# Nanobody replacements against ribonuclease P protein

The target is the ribonuclease P protein component from Candidatus Wildermuthbacteria.

Target sequence: MLPRIHRLKKKKDFDVVFKGKKGAEEDGLVFRFVPNKLEYGRFGFVIGKNVSSRATVRNLVRRRLSALVRKHALEEKYWIDGIFVAKPGLELKKNKELEEIMIRLVKKIGLPQGAA

Starting nanobody, numbered sequentially along its chain: QVQLVETGGGLVQPGGSLKLSCAASGSSISLYSMGWYRQAPGKQRELVATMNNLGGTRSEDSVKGRFTISRDNAKNTVYLQMNSLKPEDTAVYYCNAEELYSEENEYWGQGTQVTVSS

Predicted complex (target, then binder):
Amino acid sequence: MLPRIHRLKKKKDFDVVFKGKKGAEEDGLVFRFVPNKLEYGRFGFVIGKNVSSRATVRNLVRRRLSALVRKHALEEKYWIDGIFVAKPGLELKKNKELEEIMIRLVKKIGLPQGAA
Amino acid sequence: QVQLVETGGGLVQPGGSLKLSCAASGSSISLYSMGWYRQAPGKQRELVATMNNLGGTRSEDSVKGRFTISRDNAKNTVYLQMNSLKPEDTAVYYCNAEELYSEENEYWGQGTQVTVSS
Repeated sequence: MLPRIHRLKKKKDFDVVFKGKKGAEEDGLVFRFVPNKLEYGRFGFVIGKNVSSRATVRNLVRRRLSALVRKHALEEKYWIDGIFVAKPGLELKKNKELEEIMIRLVKKIGLPQGAA
Repeated sequence: QVQLVETGGGLVQPGGSLKLSCAASGSSISLYSMGWYRQAPGKQRELVATMNNLGGTRSEDSVKGRFTISRDNAKNTVYLQMNSLKPEDTAVYYCNAEELYSEENEYWGQGTQVTVSS
């Protein structure tokens, strides 16, 4: 699970990301983002009732996505505010498939890295 | 924080159409997953249709092909177009908004009555 400083939770921050034009989609996982000035990444996760009416299913998808962000250190590598949005079908993916989708999505976008 | 007001309900004959509107104030609906629910007498409230902020939808099987949820972010309004209405669609219809950024808060309108009868 991402530490609190790496989580997008404020209404204003979600608004800024969704008003931006930057993003992409891979196999039912949508990613929207904007650069930030924080020298680290912050991430939010949107899994709506259009994916599943069951909160346990939605929470599992959220936990899996959050864990993958941390596993690949995206919050340390990229100085962005980013939001992953799940589409129907994503809840049926195995962890390995979900990881591969996220990796392809990040590579496809070519996210701006922070100072190395 | 968002206030929701439904309009457009009424009495209609079987086979008829109605369009419900849900006007939102206090916050932009672009920050919410929006939905329509209904409650018939003696039954529990049930989801009719939902739409996330990016346009992804889901509808109850009993209304698929007949009901369409849509939104207009510029007017801060959500709609439910109801076609081929049946007596079993008779219910109070409620607008619902679920926050994207907290996922713990949701808001309800007061509802609008739809009655389908000869």

Every structure here is a prediction, and every statement about binding is inferred from those predictions without measurement.

## 1. T50→F

Replacing T50→F in CDR2 is strongly disfavored by the calculation. In the starting design, our first reference, the threonine rests against the target's loop residues K49 and N50. With phenylalanine, no reliable complex emerges, perhaps because the ring is too bulky to lie against that loop.

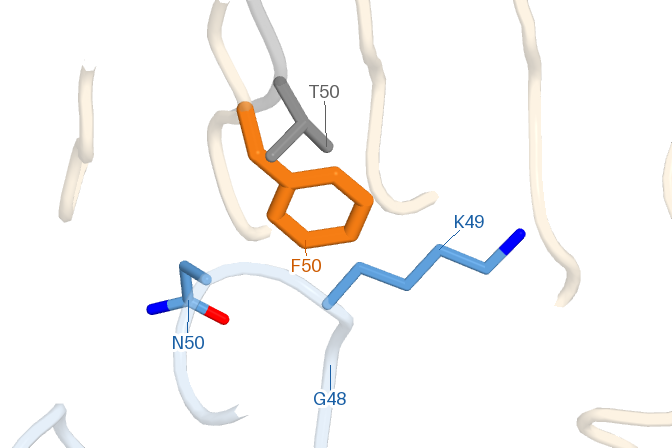
T50→F beside target G48, K49 and N50, with the old side chain gray, the new one orange and target residues blue. Dashes in these pictures mark polar contacts in a single prediction; the text counts only contacts that most of the models share.

## 2. S102→N

The calculation favors S102→N in CDR3. Neither serine nor asparagine makes a persistent contact with the target, so the contacts do not explain the gain. An effect on the loop's own conformation is possible. This design becomes the reference.

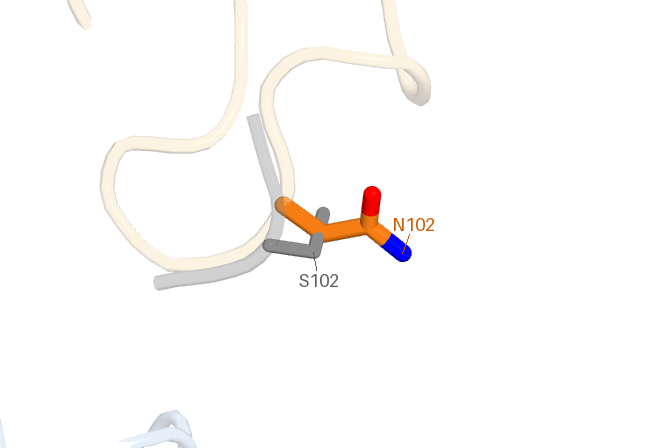
S102→N, with no target residue near enough to be drawn.

## 3. L100→N

L100→N, also in CDR3, is heavily disfavored. The leucine lies against V46 on a target strand, whereas the asparagine design has no dependable placement. A shorter, polar amide is probably a poor partner for that nonpolar surface, so leucine stays.

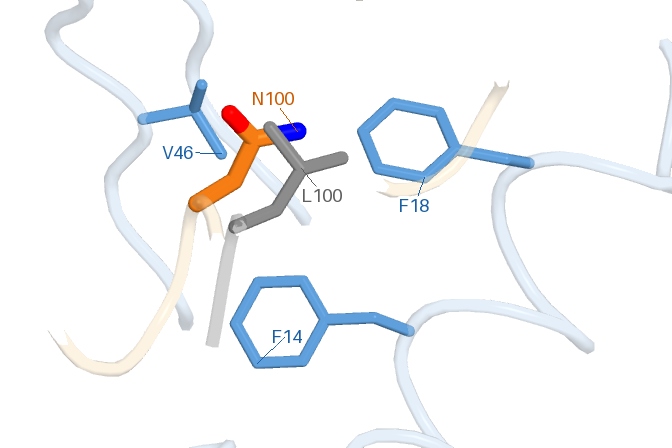
L100→N with target F14, F18 and V46.

## 4. L31→I

In CDR1, L31→I is disfavored by the calculation. Both isomers sit against K11 and D15 on a target helix, so the contacts give no clear reason. Branching closer to the backbone may make isoleucine a less comfortable fit.

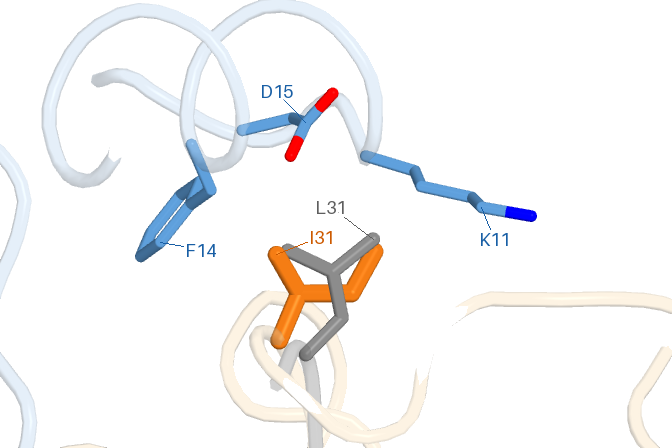
L31→I with target K11, F14 and D15.

## 5. Y101→W

The CDR3 replacement Y101→W is strongly favored. Tyrosine nestles against the target's K10, K11 and F14, and tryptophan keeps these partners while also reaching K9. Its broader ring plausibly covers more of the phenylalanine and the lysines' hydrocarbon stems. The gain comes despite the loss of a salt bridge between nanobody E106 and target K49. The new reference carries W101 and N102.

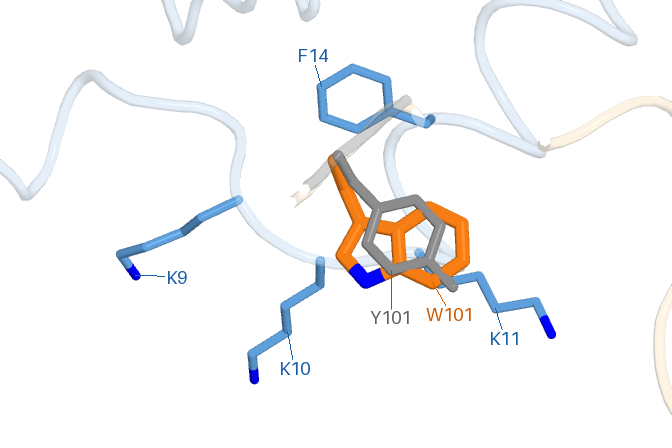
Y101→W with target K9, K10, K11 and F14.

## 6. N52→D

The calculation is essentially indifferent to N52→D in CDR2. Asparagine leans on target N50, and the similarly shaped aspartate does so too, adding a hydrogen bond to it. Elsewhere, nanobody L54 and L100 pick up target V30 and V46, respectively, while nanobody T50 loses touch with target N50. These shifts bring no net advantage, and the reference keeps N52.

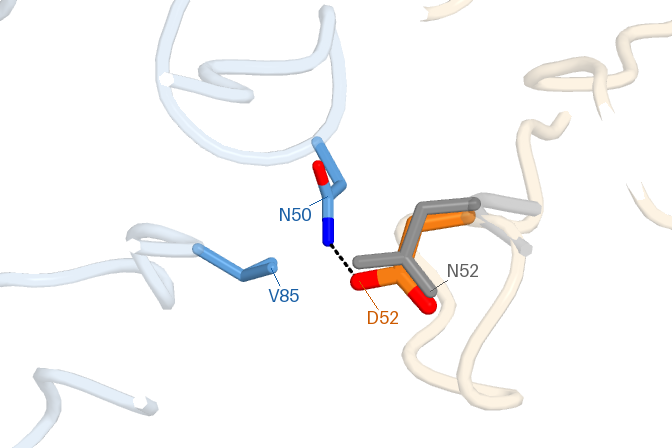
N52→D with target N50 and V85.

## 7. N53→W

At the next CDR2 position, N53→W is strongly disfavored. The asparagine sits against F18 on the target helix, but with tryptophan the prediction finds no convincing binding mode. An aromatic neighbor does not guarantee useful stacking, and there may be too little room here for an indole.

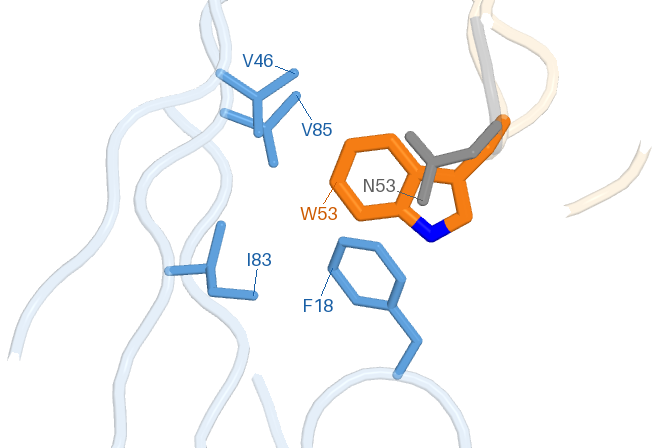
N53→W with target F18, V46, I83 and V85.

## 8. W101→D

W101→D in CDR3 is disfavored by a wide margin. Tryptophan spreads across target K9, K10, K11 and F14, and without it the nanobody cannot be placed confidently. Aspartate might seem a natural partner for lysines, but this patch appears to reward a broad ring much more than a complementary charge.

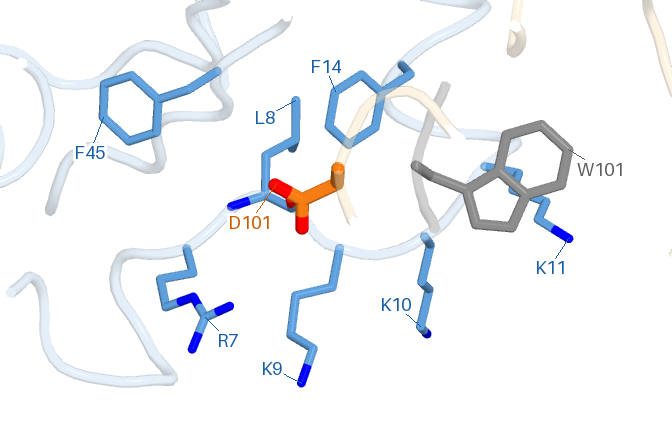
W101→D with target R7, L8, K9, K10, K11, F14 and F45.

## 9. L100→R

The calculation strongly disfavors L100→R. In the present reference, this CDR3 leucine is tucked against the target's F14 and F18. Arginine, like asparagine earlier, leaves the complex poorly defined. Since a short neutral amide and a long cation both fare badly, the likely requirement is a nonpolar side chain.

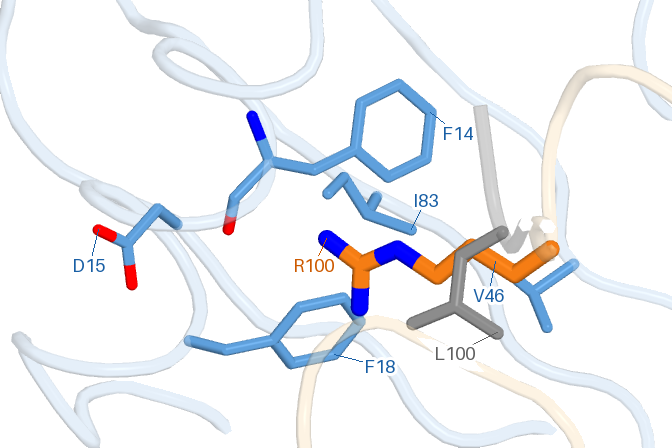
L100→R, with the variant overlaid on the earlier design's pose, beside target F14, D15, F18, V46 and I83.

## 10. N53→H

N53→H in CDR2 is also heavily disfavored. Histidine retains asparagine's contact with target F18 and adds V85, and the salt bridge from nanobody E106 to target K49 returns. Those additions do not account for so large a setback. Taken with the tryptophan design, the result suggests that this position accommodates rings poorly.

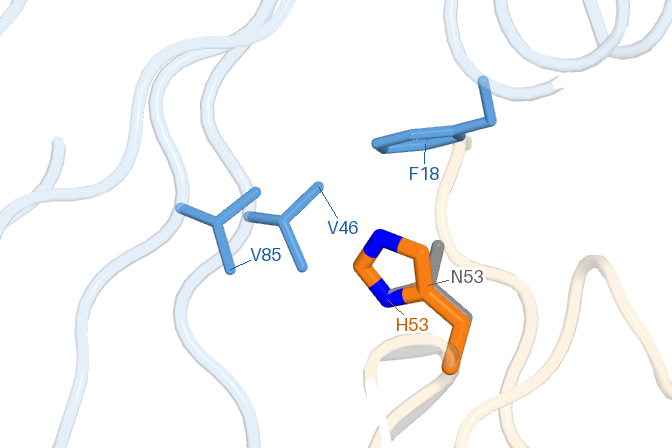
N53→H with target F18, V46 and V85.

## 11. S27→Y

Back in CDR1, the calculation disfavors S27→Y. Serine hydrogen-bonds to target K11, whereas tyrosine only grazes it, probably because its hydroxyl is held too far from the backbone. Nanobody L100 gains contact with target V46, but that apparently does not compensate, and serine is retained.

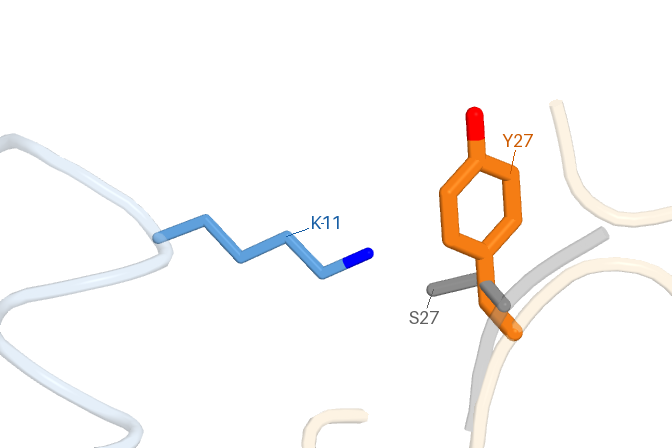
S27→Y with target K11.

## 12. N52→K

For N52→K in CDR2, the verdict is strongly unfavorable. Asparagine's fit against target N50 gives way to a complex with no trustworthy orientation. Aspartate was tolerated here, so the trouble may be lysine's length, its positive charge near a lysine-rich target, or both.

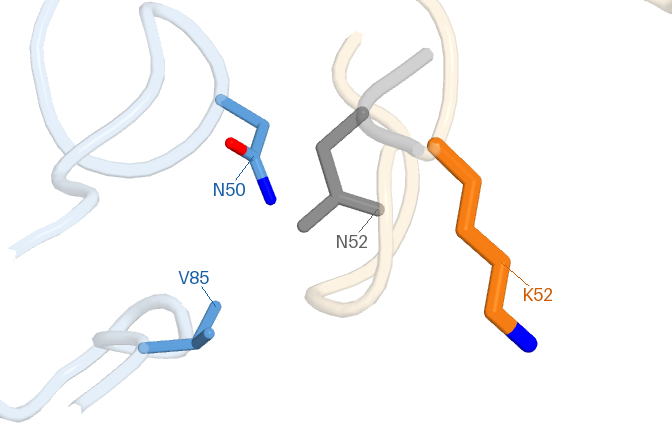
N52→K with target N50 and V85.

## 13. L31→D

The CDR1 replacement L31→D is sharply disfavored by the calculation. Leucine lies along target K11 and D15, while the aspartate design yields no credible docking. It gives up hydrocarbon surface and would put a negative charge near target D15, either of which could contribute.

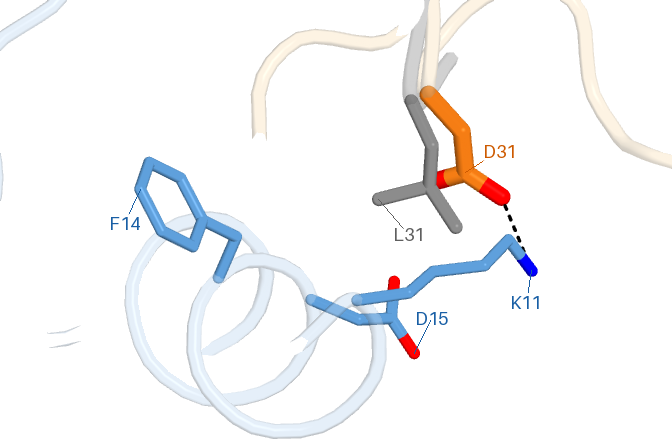
L31→D with target K11, F14 and D15.

## 14. L54→I

L54→I in CDR2 comes out disfavored. Leucine touches the target's F18 and V85, and isoleucine touches these plus V30. Nanobody L100 also reaches target V46, and nanobody E106 regains its salt bridge to target K49. The added contacts leave the decline unexplained, although side-chain shape may matter, as suspected at nanobody position 31.

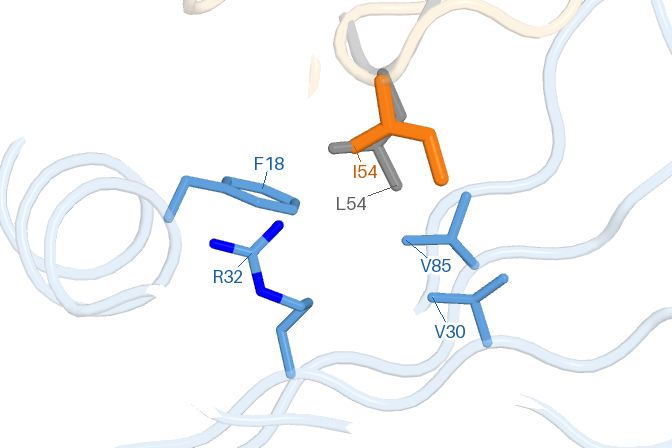
L54→I with target F18, V30, R32 and V85.

## 15. G56→S

G56→S in CDR2 is favored by the calculation. Glycine only brushes target N50, while serine forms a hydrogen bond with it, plausibly securing this loop with little added bulk. Contact between nanobody L100 and target V46 and the salt bridge from nanobody E106 to target K49 also appear. Both turned up in disfavored designs too, so the new hydrogen bond is the likelier explanation. S56 joins W101 and N102 in the reference.

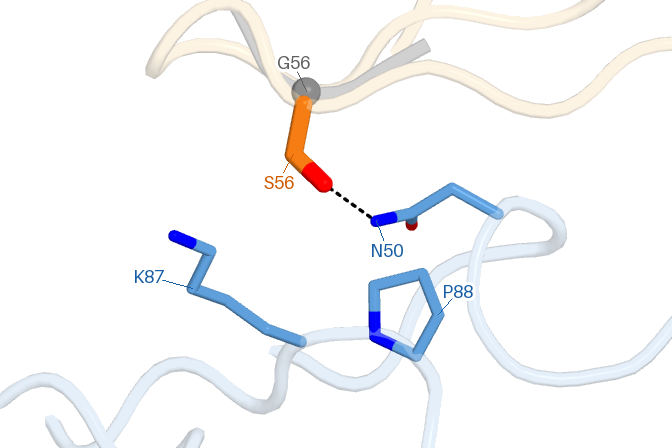
G56→S with target N50, K87 and P88.

## 16. L31→D with S56 present

Made on this updated reference, L31→D is again strongly disfavored. This time a pose is obtained: where leucine rested on target K11 and D15, aspartate touches K11 and forms a salt bridge with it, but sits close to the like-charged D15. Nanobody S27 loses its hydrogen bond to target K11, and W101 loses target K9, although nanobody T50 gains a hydrogen bond to the backbone of target N50. Repulsion and disturbed neighboring contacts seem to outweigh the new interactions, so leucine remains.

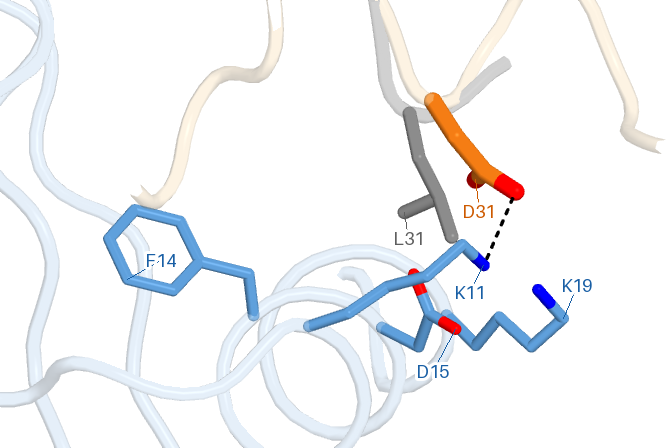
L31→D with target K11, F14, D15 and K19.

## What the target wants from a binder

The best design combines G56→S, Y101→W and S102→N. The calculation strongly favors it over the start and predicts its interface with confidence.

Final nanobody: QVQLVETGGGLVQPGGSLKLSCAASGSSISLYSMGWYRQAPGKQRELVATMNNLGSTRSEDSVKGRFTISRDNAKNTVYLQMNSLKPEDTAVYYCNAEELWNEENEYWGQGTQVTVSS

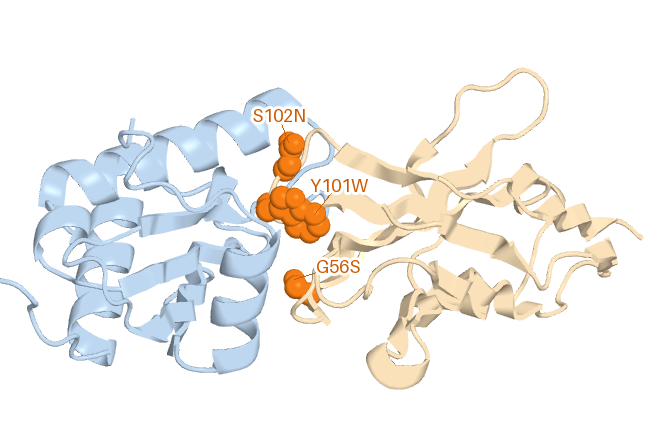
The final complex, with the target pale blue, the nanobody pale orange and side chains that differ from the start as orange spheres.

The predictions favor nonpolar cover for the target's helix and neighboring strands. A broad aromatic at nanobody position 101, tryptophan being the best tried, spans target K9, K10, K11 and F14. Leucine is preferred at nanobody position 100 against target F14, F18 and V46, at 54 against F18 and V85, and at 31 against K11 and D15.

Around these, the predictions favor compact polar residues. Nanobody S27 hydrogen-bonds to target K11, and N53 fits beside target F18. Nanobody T50, N52 and S56 gather around target N50, with aspartate about equally acceptable at 52. Asparagine is preferred to serine at 102, for reasons the contacts do not reveal.

Other modelled contacts were never tested by replacement. Nanobody E98 and E106 form salt bridges with target K49, which also hydrogen-bonds to framework Y37. Nanobody E103 pairs with target R62, and the nanobody's R58 rests on target N50.

The calculation argues against rings at nanobody positions 27, 50 and 53, lysine at 52, polar or charged residues at 100, and isoleucine at 31 or 54. It also strongly disfavors aspartate at 31 or 101: even beside the target's lysines, an opposite charge is predicted to be a poor substitute for a well-fitted hydrophobic side chain.